# Substitutions in a minibinder against a YrhB domain-containing protein

The target is a YrhB domain-containing protein from Nonomuraea.

Target sequence: MIGKEEAEQLVRAYIKEELSAVGESLVVHNAETVERPYGWFFTITTAEFVETGDPGTAYAGLGPVLVRRADSGLMEFDSMYTGEAAAEAYEAGL

Starting binder: SESIPEIAIRKAREEGGEELAEYVETLLELVEAYEEGDEERIEELSRKLADVMWEPDIFWIARLRKKAEDKEGAAQLIVKMVRRKMR

Backbone model:
Amino acid sequence: MIGKEEAEQLVRAYIKEELSAVGESLVVHNAETVERPYGWFFTITTAEFVETGDPGTAYAGLGPVLVRRADSGLMEFDSMYTGEAAAEAYEAGL
Amino acid sequence: SESIPEIAIRKAREEGGEELAEYVETLLELVEAYEEGDEERIEELSRKLADVMWEPDIFWIARLRKKAEDKEGAAQLIVKMVRRKMR
């Protein structure tokens, strides 16, 4: 089992390993994190968007990523999902 | 050397056959139509892609094509996105 800080570090590693070709500075948008007892839905976006709020700088290539508390598993969601919508969809498929 | 669109189509064909390759090719043509402001082509190509493509994704692909230094990686991200949406 892992805590939120370790889960966030896994998302940062994921960004480096899987999203480096985006060529922009990608960060976890902490204000958008959706927490559940079983894990966290992290939102990834550009550092520029977090600082400026300019919709034109937002990252739209991927939606939230779920990191599960129990097994550290990472699951990607499509770009059309918010963290809340992804949580609802995940819970519906349980 | 190959362009990002050429690499993406090749990777799509390798991973998902002609169906995936045709989808990726149509998407990349739609990105071009948006860049050119060709509303007639936008409408035509959007119908071929049905409701699987979201407009912000199209703008993101256009930006990725212009800025990415890692062409192989960028092409792979495009293919992964399309596969995810087709599910």
């Amino acid at each position: 089992m892992i805590g939120k800080e370790e889960a966030e570090q896994l998302v940062r590693a994921y960004i480096k390993e899987e999203l480096s070709a985006v060529g922009e500075s990608l960060v976890v948008h902490n204000a958008e994190t959706v927490e559940r007892p079983y894990g966290w839905f992290f939102t990834i976006t550009t550092a520029e968007f977090v600082e400026t709020g300019d919709p034109g700088t937002a990252y739209a290539g991927l939606g939230p990523v779920l990191v599960r508390r129990a097994d550290s598993g990472l699951m990607e969601f499509d770009s059309m999902y918010t963290g809340e919508a992804a949580a609802e969809a995940y819970e519906a498929g349980l | 050397s190959e362009s990002i669109p050429e690499i993406a189509i090749r990777k799509a064909r390798e991973e998902g056959g002609e169906e995936l390759a045709e989808y990726v090719e149509t998407l990349l043509e739609l990105v071009e139509a948006y860049e050119e402001g060709d509303e007639e082509r936008i409408e035509e190509l959007s119908r071929k892609l049905a409701d699987v493509m979201w407009e912000p994704d199209i703008f993101w692909i256009a930006r990725l094509r212009k800025k990415a230094e890692d062409k192989e990686g960028a092409a792979q991200l495009i293919v992964k996105m399309v596969r995810r949406k087709m599910r």

All structures and outcomes here are predicted from models of the two proteins together, not measured.

## The binder's helix 5 and nearby positions

Trial 1. What do Arg84Lys and Lys85His do in the binder's helix 5, where Arg84 forms a salt bridge with target Glu76 and Lys85 with target Asp78?

Result: Predicted affinity is far lower than for the starting design, which remains the reference, the best design so far. No reliable binding position emerges. Shorter side chains and histidine's weak charge may suit this acidic patch poorly.

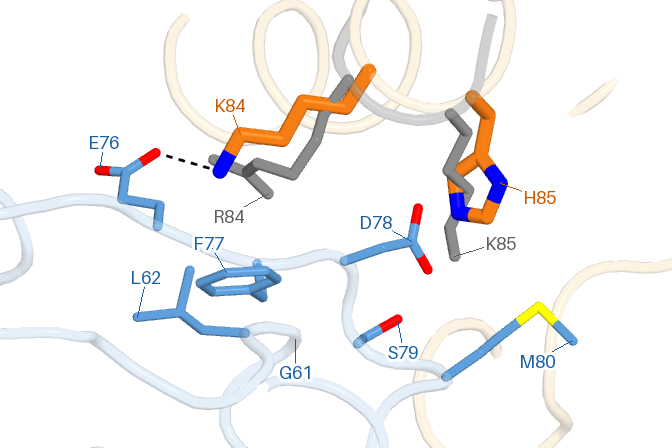
Arg84Lys and Lys85His near target Glu76 and Asp78, with old side chains gray, new ones orange and target residues blue. In every panel, a dashed line is a polar contact in that particular model; the text counts only contacts that most of the models share.

Trial 2. How do Arg63Tyr, Ala68Glu and Leu77Ile fare? Arg63, in helix 4, pairs with target Glu24 and hydrogen-bonds to the target's Gly56 backbone. Loop residue Ala68 grazes target Ala21, and Leu77, in helix 5, rests on it.

Result: The combination is predicted to be very damaging, leaving the binder's placement uncertain. Losing arginine's charge is one plausible cause.

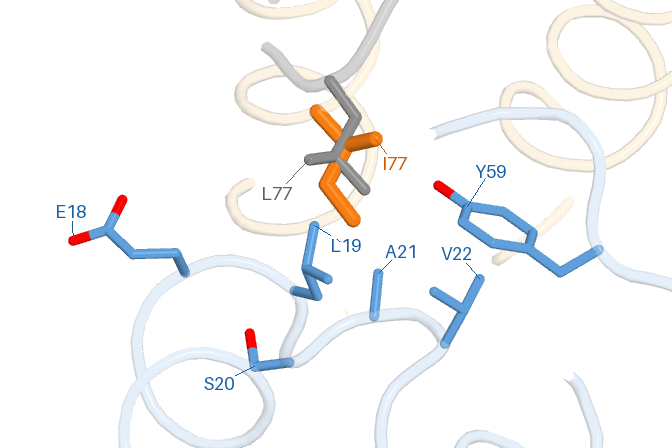
Leu77Ile beside target Leu19, Ala21 and Val22.

Trial 3. What does Leu77Met alone do to the contact with target Ala21?

Result: The modelled interface deteriorates. Methionine reaches target Leu19, Ala21 and Val22, but binder Lys80 loses its salt bridge to target Glu18. The wider contact may not repay the cost of ordering a flexible side chain.

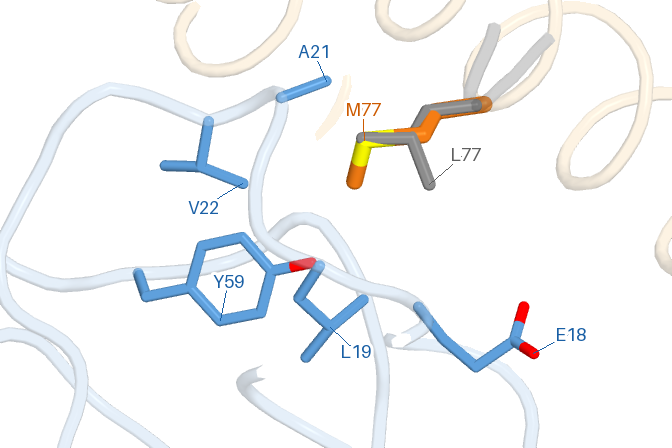
Leu77Met with target Glu18, Leu19, Ala21 and Val22.

## Around the target's Ser79 and Val22

Trial 4. What about Asp51Gly, in a loop with no lasting target contact, plus Asp57Glu in helix 4, where aspartate hydrogen-bonds to target Ser79?

Result: Predicted affinity is higher, and both substitutions enter the reference. Glu57 keeps the hydrogen bond and also lies against Ser79, despite nearing the negative target Asp78. Its extra reach may help, though Gly51 could contribute indirectly.

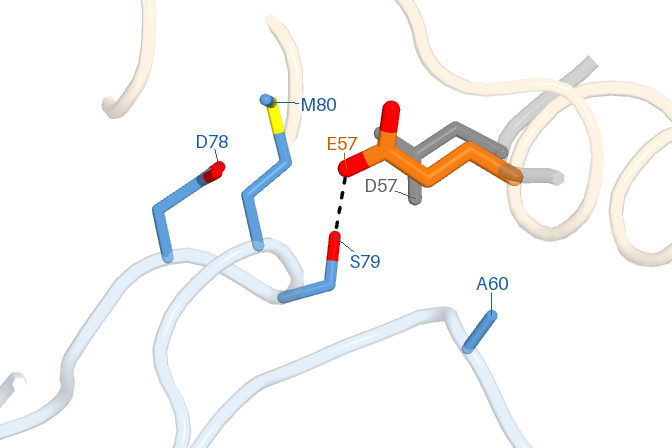
Asp57Glu near target Asp78 and Ser79.

Trial 5. Leu77 now rests on target Ala21 and Val22, so what follows from Leu77Thr?

Result: The substitution is predicted to be very damaging. Threonine touches only Val22, and salt bridges from binder Lys67 to target Glu24 and binder Lys80 to target Glu76 disappear. A short, branched side chain, less suited to a helix, may shift the surrounding interface.

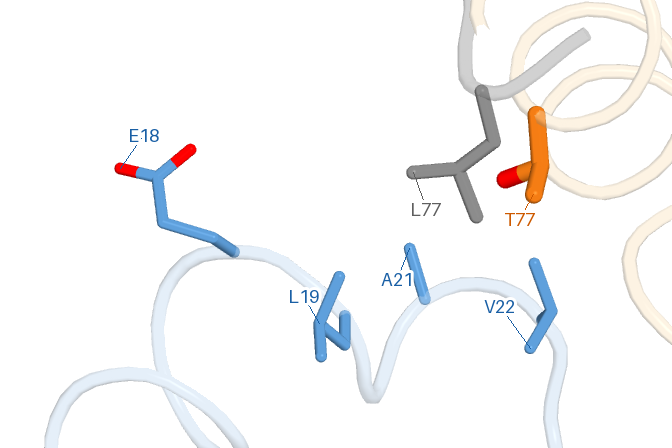
Leu77Thr opposite target Ala21 and Val22.

Trial 6. Glu57 bonds to target Ser79 beside the like-charged target Asp78. What is the effect of Glu57Arg?

Result: Predicted affinity is much lower, with no dependable binding arrangement. Charge alone would suggest a gain, so arginine's bulk or its inability to accept a hydrogen bond may matter more.

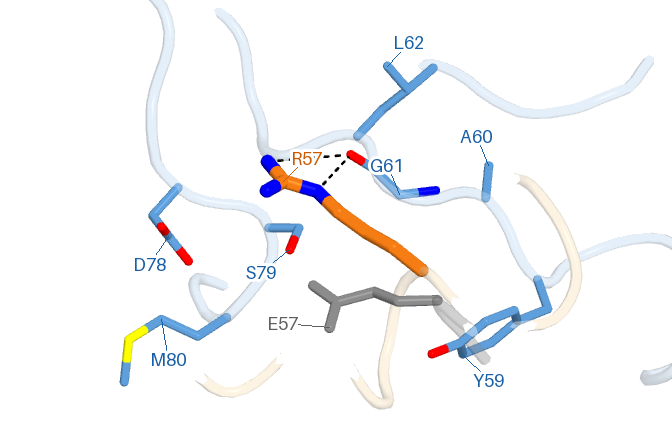
Glu57Arg near target Ala60, Asp78 and Ser79.

Trial 7. How do Trp54Tyr and Arg84Asn behave? Trp54, in helix 4, covers target Ser79 and Met80, while Arg84 contacts target Gly61, Leu62 and Glu76.

Result: The modelled interface deteriorates sharply. Tyr54 retains Met80 and bonds to the Ser79 backbone. Asn84 manages only a hydrogen bond to Glu76, plausibly a poor exchange for both a salt bridge and packing on Leu62.

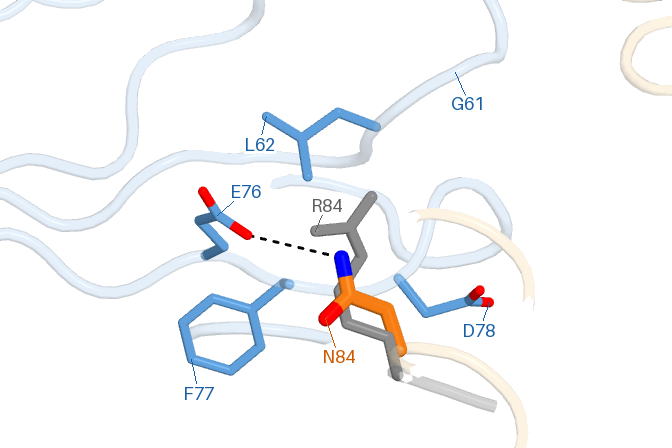
Arg84Asn among target Gly61, Leu62 and Glu76.

## The target's Gly56–Leu62 stretch and its surroundings

Trial 8. What comes of Trp60Thr, Arg63Leu and Lys85Asn? Trp60, in helix 4, lies across target Tyr59, Ala60 and Gly61. Arg63 engages target Glu24 and the target's Gly56–Ala58 backbone, and Lys85 pairs with target Asp78.

Result: Together they are predicted to be very damaging, and the binder finds no convincing position. A broad ring and positive charges go at once, so the cause cannot be singled out.

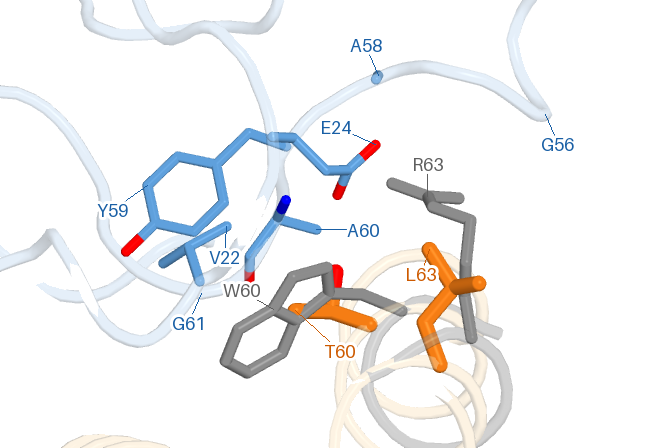
Arg63Leu and Trp60Thr, overlaid on the earlier design's pose, near target Glu24, Tyr59 and Ala60.

Trial 9. What happens with Glu57Ser, Asp70Glu and Ala74Val? Glu57 bonds to target Ser79, loop residue Asp70 leans on target Ala21, and Ala74, in helix 5, brushes Ala21.

Result: Predicted affinity is far lower, and the model cannot settle on a complex. Serine may fall short of Ser79, or the larger residues may crowd Ala21.

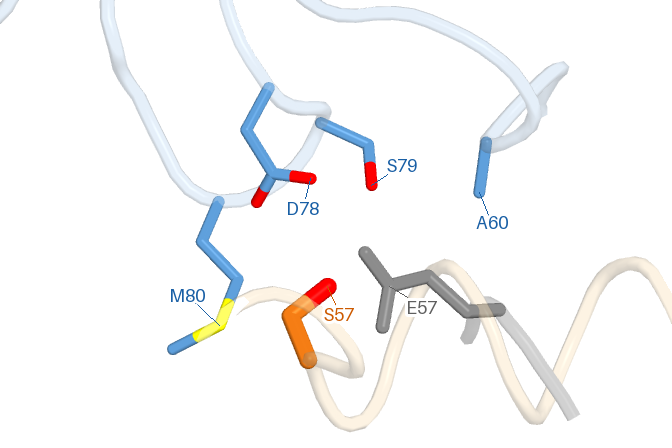
Glu57Ser, overlaid on the earlier design's pose, near target Asp78 and Ser79.

Trial 10. Pro56, in helix 4, only skims target Ala60. What does Pro56Arg do?

Result: The modelled interface improves, and Arg56 joins the reference. It hydrogen-bonds to the target's Ser79 backbone, and binder Lys85 gains a bond to Ser79, although binder Lys80 parts from target Glu76. Arginine probably helps by offering a long hydrogen-bond donor where proline has none.

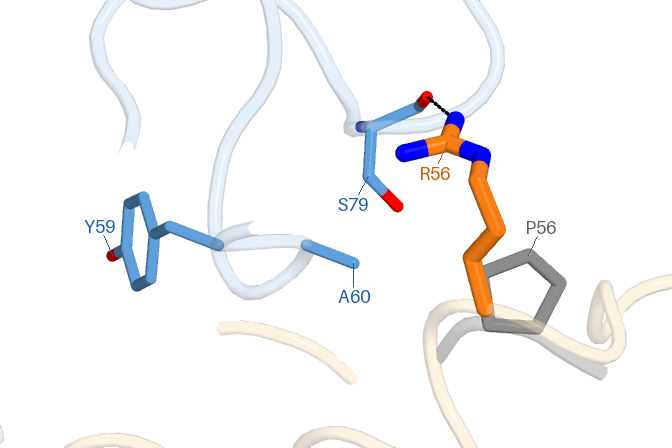
Pro56Arg with target Ala60 and Ser79.

Trial 11. What if Leu77Glu replaces the leucine on target Ala21 and Val22, while Arg84Ile replaces the arginine on target Gly61, Leu62 and Glu76?

Result: The pair is predicted to be tolerated, with little change, and is not carried forward. Glu77 touches target Leu19 and bonds to the Ala21 backbone. Ile84 nestles against target Leu62, Glu76, Phe77 and Asp78, suggesting that nonpolar packing can offset the lost salt bridge, at least alongside Glu77.

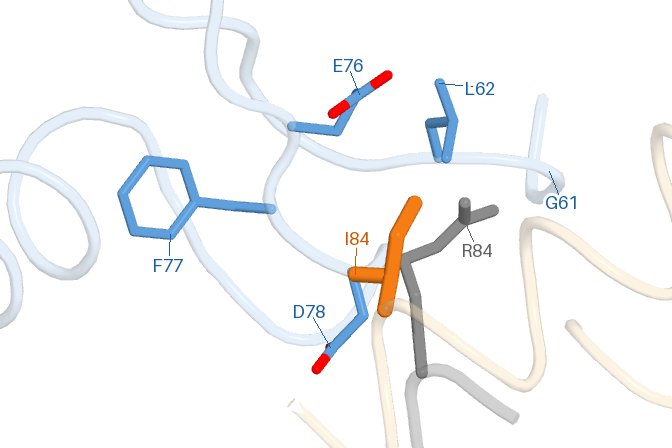
Arg84Ile against target Leu62, Glu76, Phe77 and Asp78.

## The binder's loop beside target Ala21

Trial 12. What do Tyr23Phe, Ile61Leu and Asp70Ser bring? Tyr23 (helix 2) and Ile61 (helix 4) make no persistent target contact, while Asp70 leans on target Ala21.

Result: The set is predicted to be advantageous and becomes the reference. Ser70 hardly meets Ala21, and binder Leu77 leaves target Ala21 and Val22. Binder Glu69 instead settles on target Ala21 and Gly23, with a backbone-to-backbone hydrogen bond to Ala21. The loop may fit better, but no single substitution can be credited.

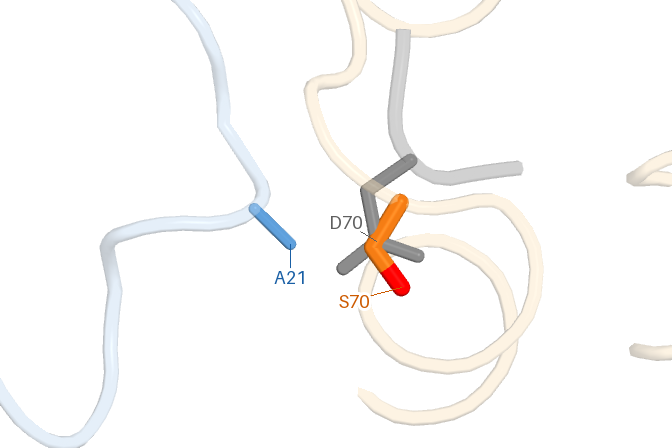
Asp70Ser beside target Ala21.

Trial 13. How do Glu57Asp, Phe59Tyr and Gly73Arg compare? Glu57 bonds to target Ser79, Phe59 (helix 4) grazes target Gly56, and Gly73 (helix 5) grazes target Ala21.

Result: Predicted affinity is much lower. Asp57 keeps its bond, Tyr59 rests on Gly56, and Arg73 bonds to the backbone of target Glu17 and Glu18. However, binder Leu64 leaves target Val22 and binder Lys67 leaves target Glu24, so the added bulk may displace helix 4.

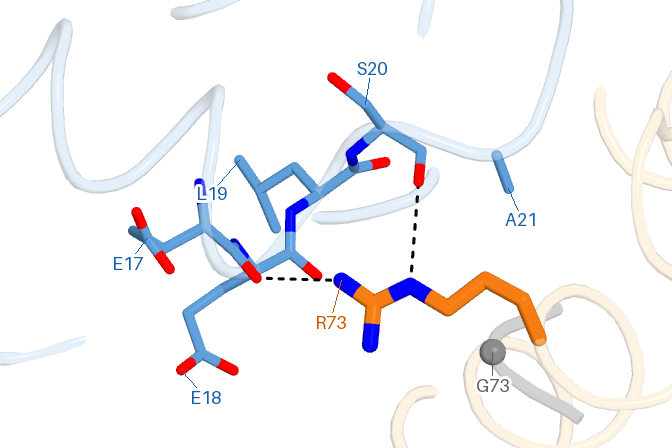
Gly73Arg near target Glu17, Glu18 and Ala21.

Trial 14. What follows from Lys67Asn, Ala68Met and Ala74Met? Lys67, in helix 4, pairs with target Glu24, and both alanines lightly touch target Ala21.

Result: The modelled interface deteriorates greatly. Asn67 loses the salt bridge, neither methionine gains a firm contact, and binder Glu69 lets go of target Ala21 and Gly23. The missing charge and disturbed loop are the likely costs.

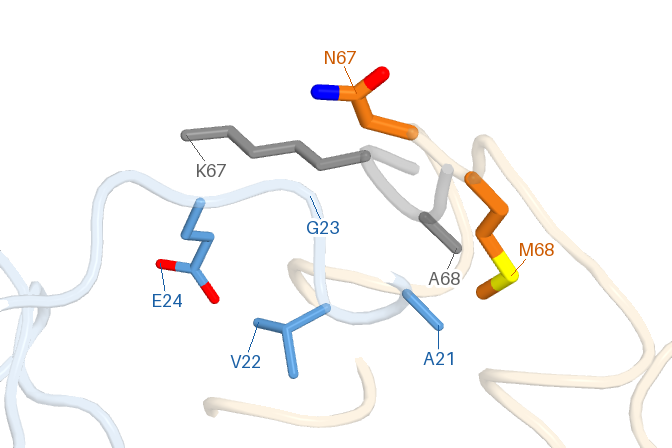
Lys67Asn and Ala68Met near target Ala21, Gly23 and Glu24.

## Helix 4 and the target's acidic residues

Trial 15. What do Arg56Ser, Arg63Glu and Ala68Gln do? Arg56 bonds to the target's Ser79 backbone, Arg63 holds target Glu24 and Gly56–Ala58, and Ala68 skims target Ala21 and Val22.

Result: They are predicted to be very damaging, with no trustworthy complex. Glu63 would probably repel Glu24 and cannot donate arginine's hydrogen bonds, though the other substitutions may contribute.

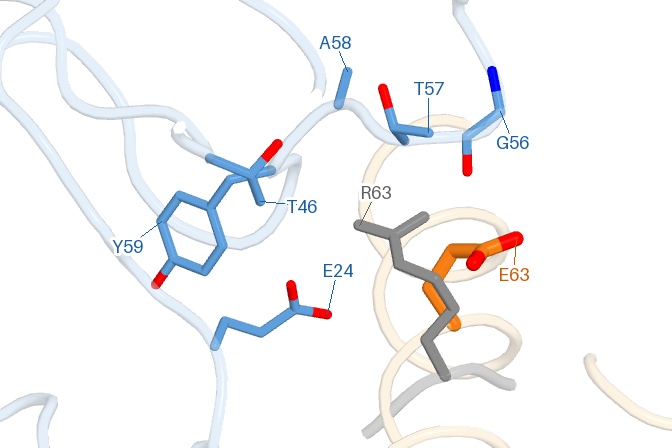
Arg63Glu near target Glu24, Gly56, Thr57 and Ala58.

Trial 16. How do Phe59Leu, Leu64Thr and Arg84Glu fare? Phe59 grazes target Gly56, Leu64 rests on target Val22, and Arg84 pairs with target Glu76 while touching target Gly61, Leu62 and Asp78.

Result: Predicted affinity is far lower. Leu59 stays peripheral and Thr64 still meets Val22. Glu84 loses Gly61 and Leu62 and brings negative charge close to Glu76, a likely source of repulsion.

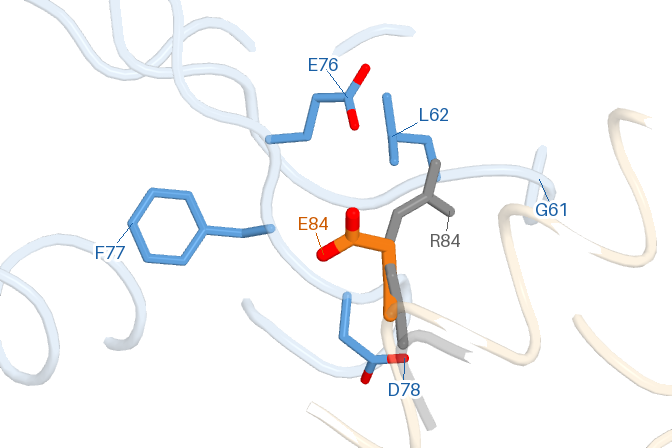
Arg84Glu among target Leu62, Glu76 and Asp78.

Trial 17. What about Arg63Met, Lys67His and Ala68Ile, where Arg63 and Lys67 both pair with target Glu24, and Ala68 skims target Ala21 and Val22?

Result: The modelled interface deteriorates severely, leaving the binder without a reliable position. Glu24 probably lacks a positive partner, and methionine cannot reproduce arginine's bonds to the target backbone.

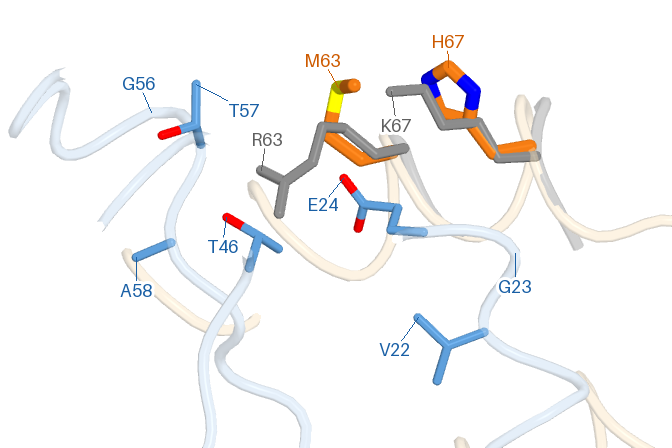
Arg63Met and Lys67His, overlaid on the earlier design's pose, near target Glu24 and Gly56–Ala58.

## What the target wants from a binder

The best design comes from trial 12 and carries Tyr23Phe, Asp51Gly, Pro56Arg, Asp57Glu, Ile61Leu and Asp70Ser. Its interface is modelled with confidence, and its predicted affinity is far higher than that of the start.

Final binder: SESIPEIAIRKAREEGGEELAEFVETLLELVEAYEEGDEERIEELSRKLAGVMWEREIFWLARLRKKAESKEGAAQLIVKMVRRKMR

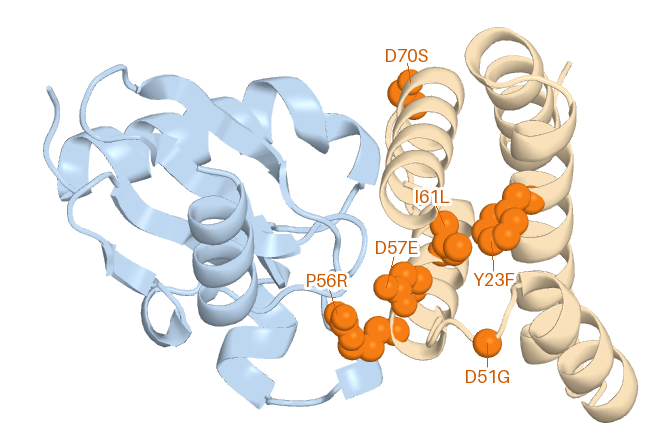
The final complex, with the target pale blue, the binder pale orange and side chains that differ from the start as orange spheres.

The predictions favor long, positive binder side chains facing the target's acids: Arg63 and Lys67 at Glu24, Lys80 and Arg84 at Glu76, and Lys85 at Asp78. Binder Arg63 also bonds to the target's Gly56–Ala58 backbone, and every variant replacing it loses a reliable pose, though each carries other substitutions. Position 84 can alternatively take a well-packed isoleucine, tested only with Leu77Glu.

At target Ser79, the models favor a long hydrogen-bond donor at binder position 56 and glutamate at 57. They retain nonpolar packing from binder Trp60 on target Tyr59–Gly61 and binder Leu64 on target Val22, with the binder's Glu69 backbone against target Ala21.

They disfavor arginine at binder position 57 and methionine or threonine at 77, each tested alone. Combined substitutions also caution against negative charge at 63 or 84 and extra bulk at 68, 73 or 74.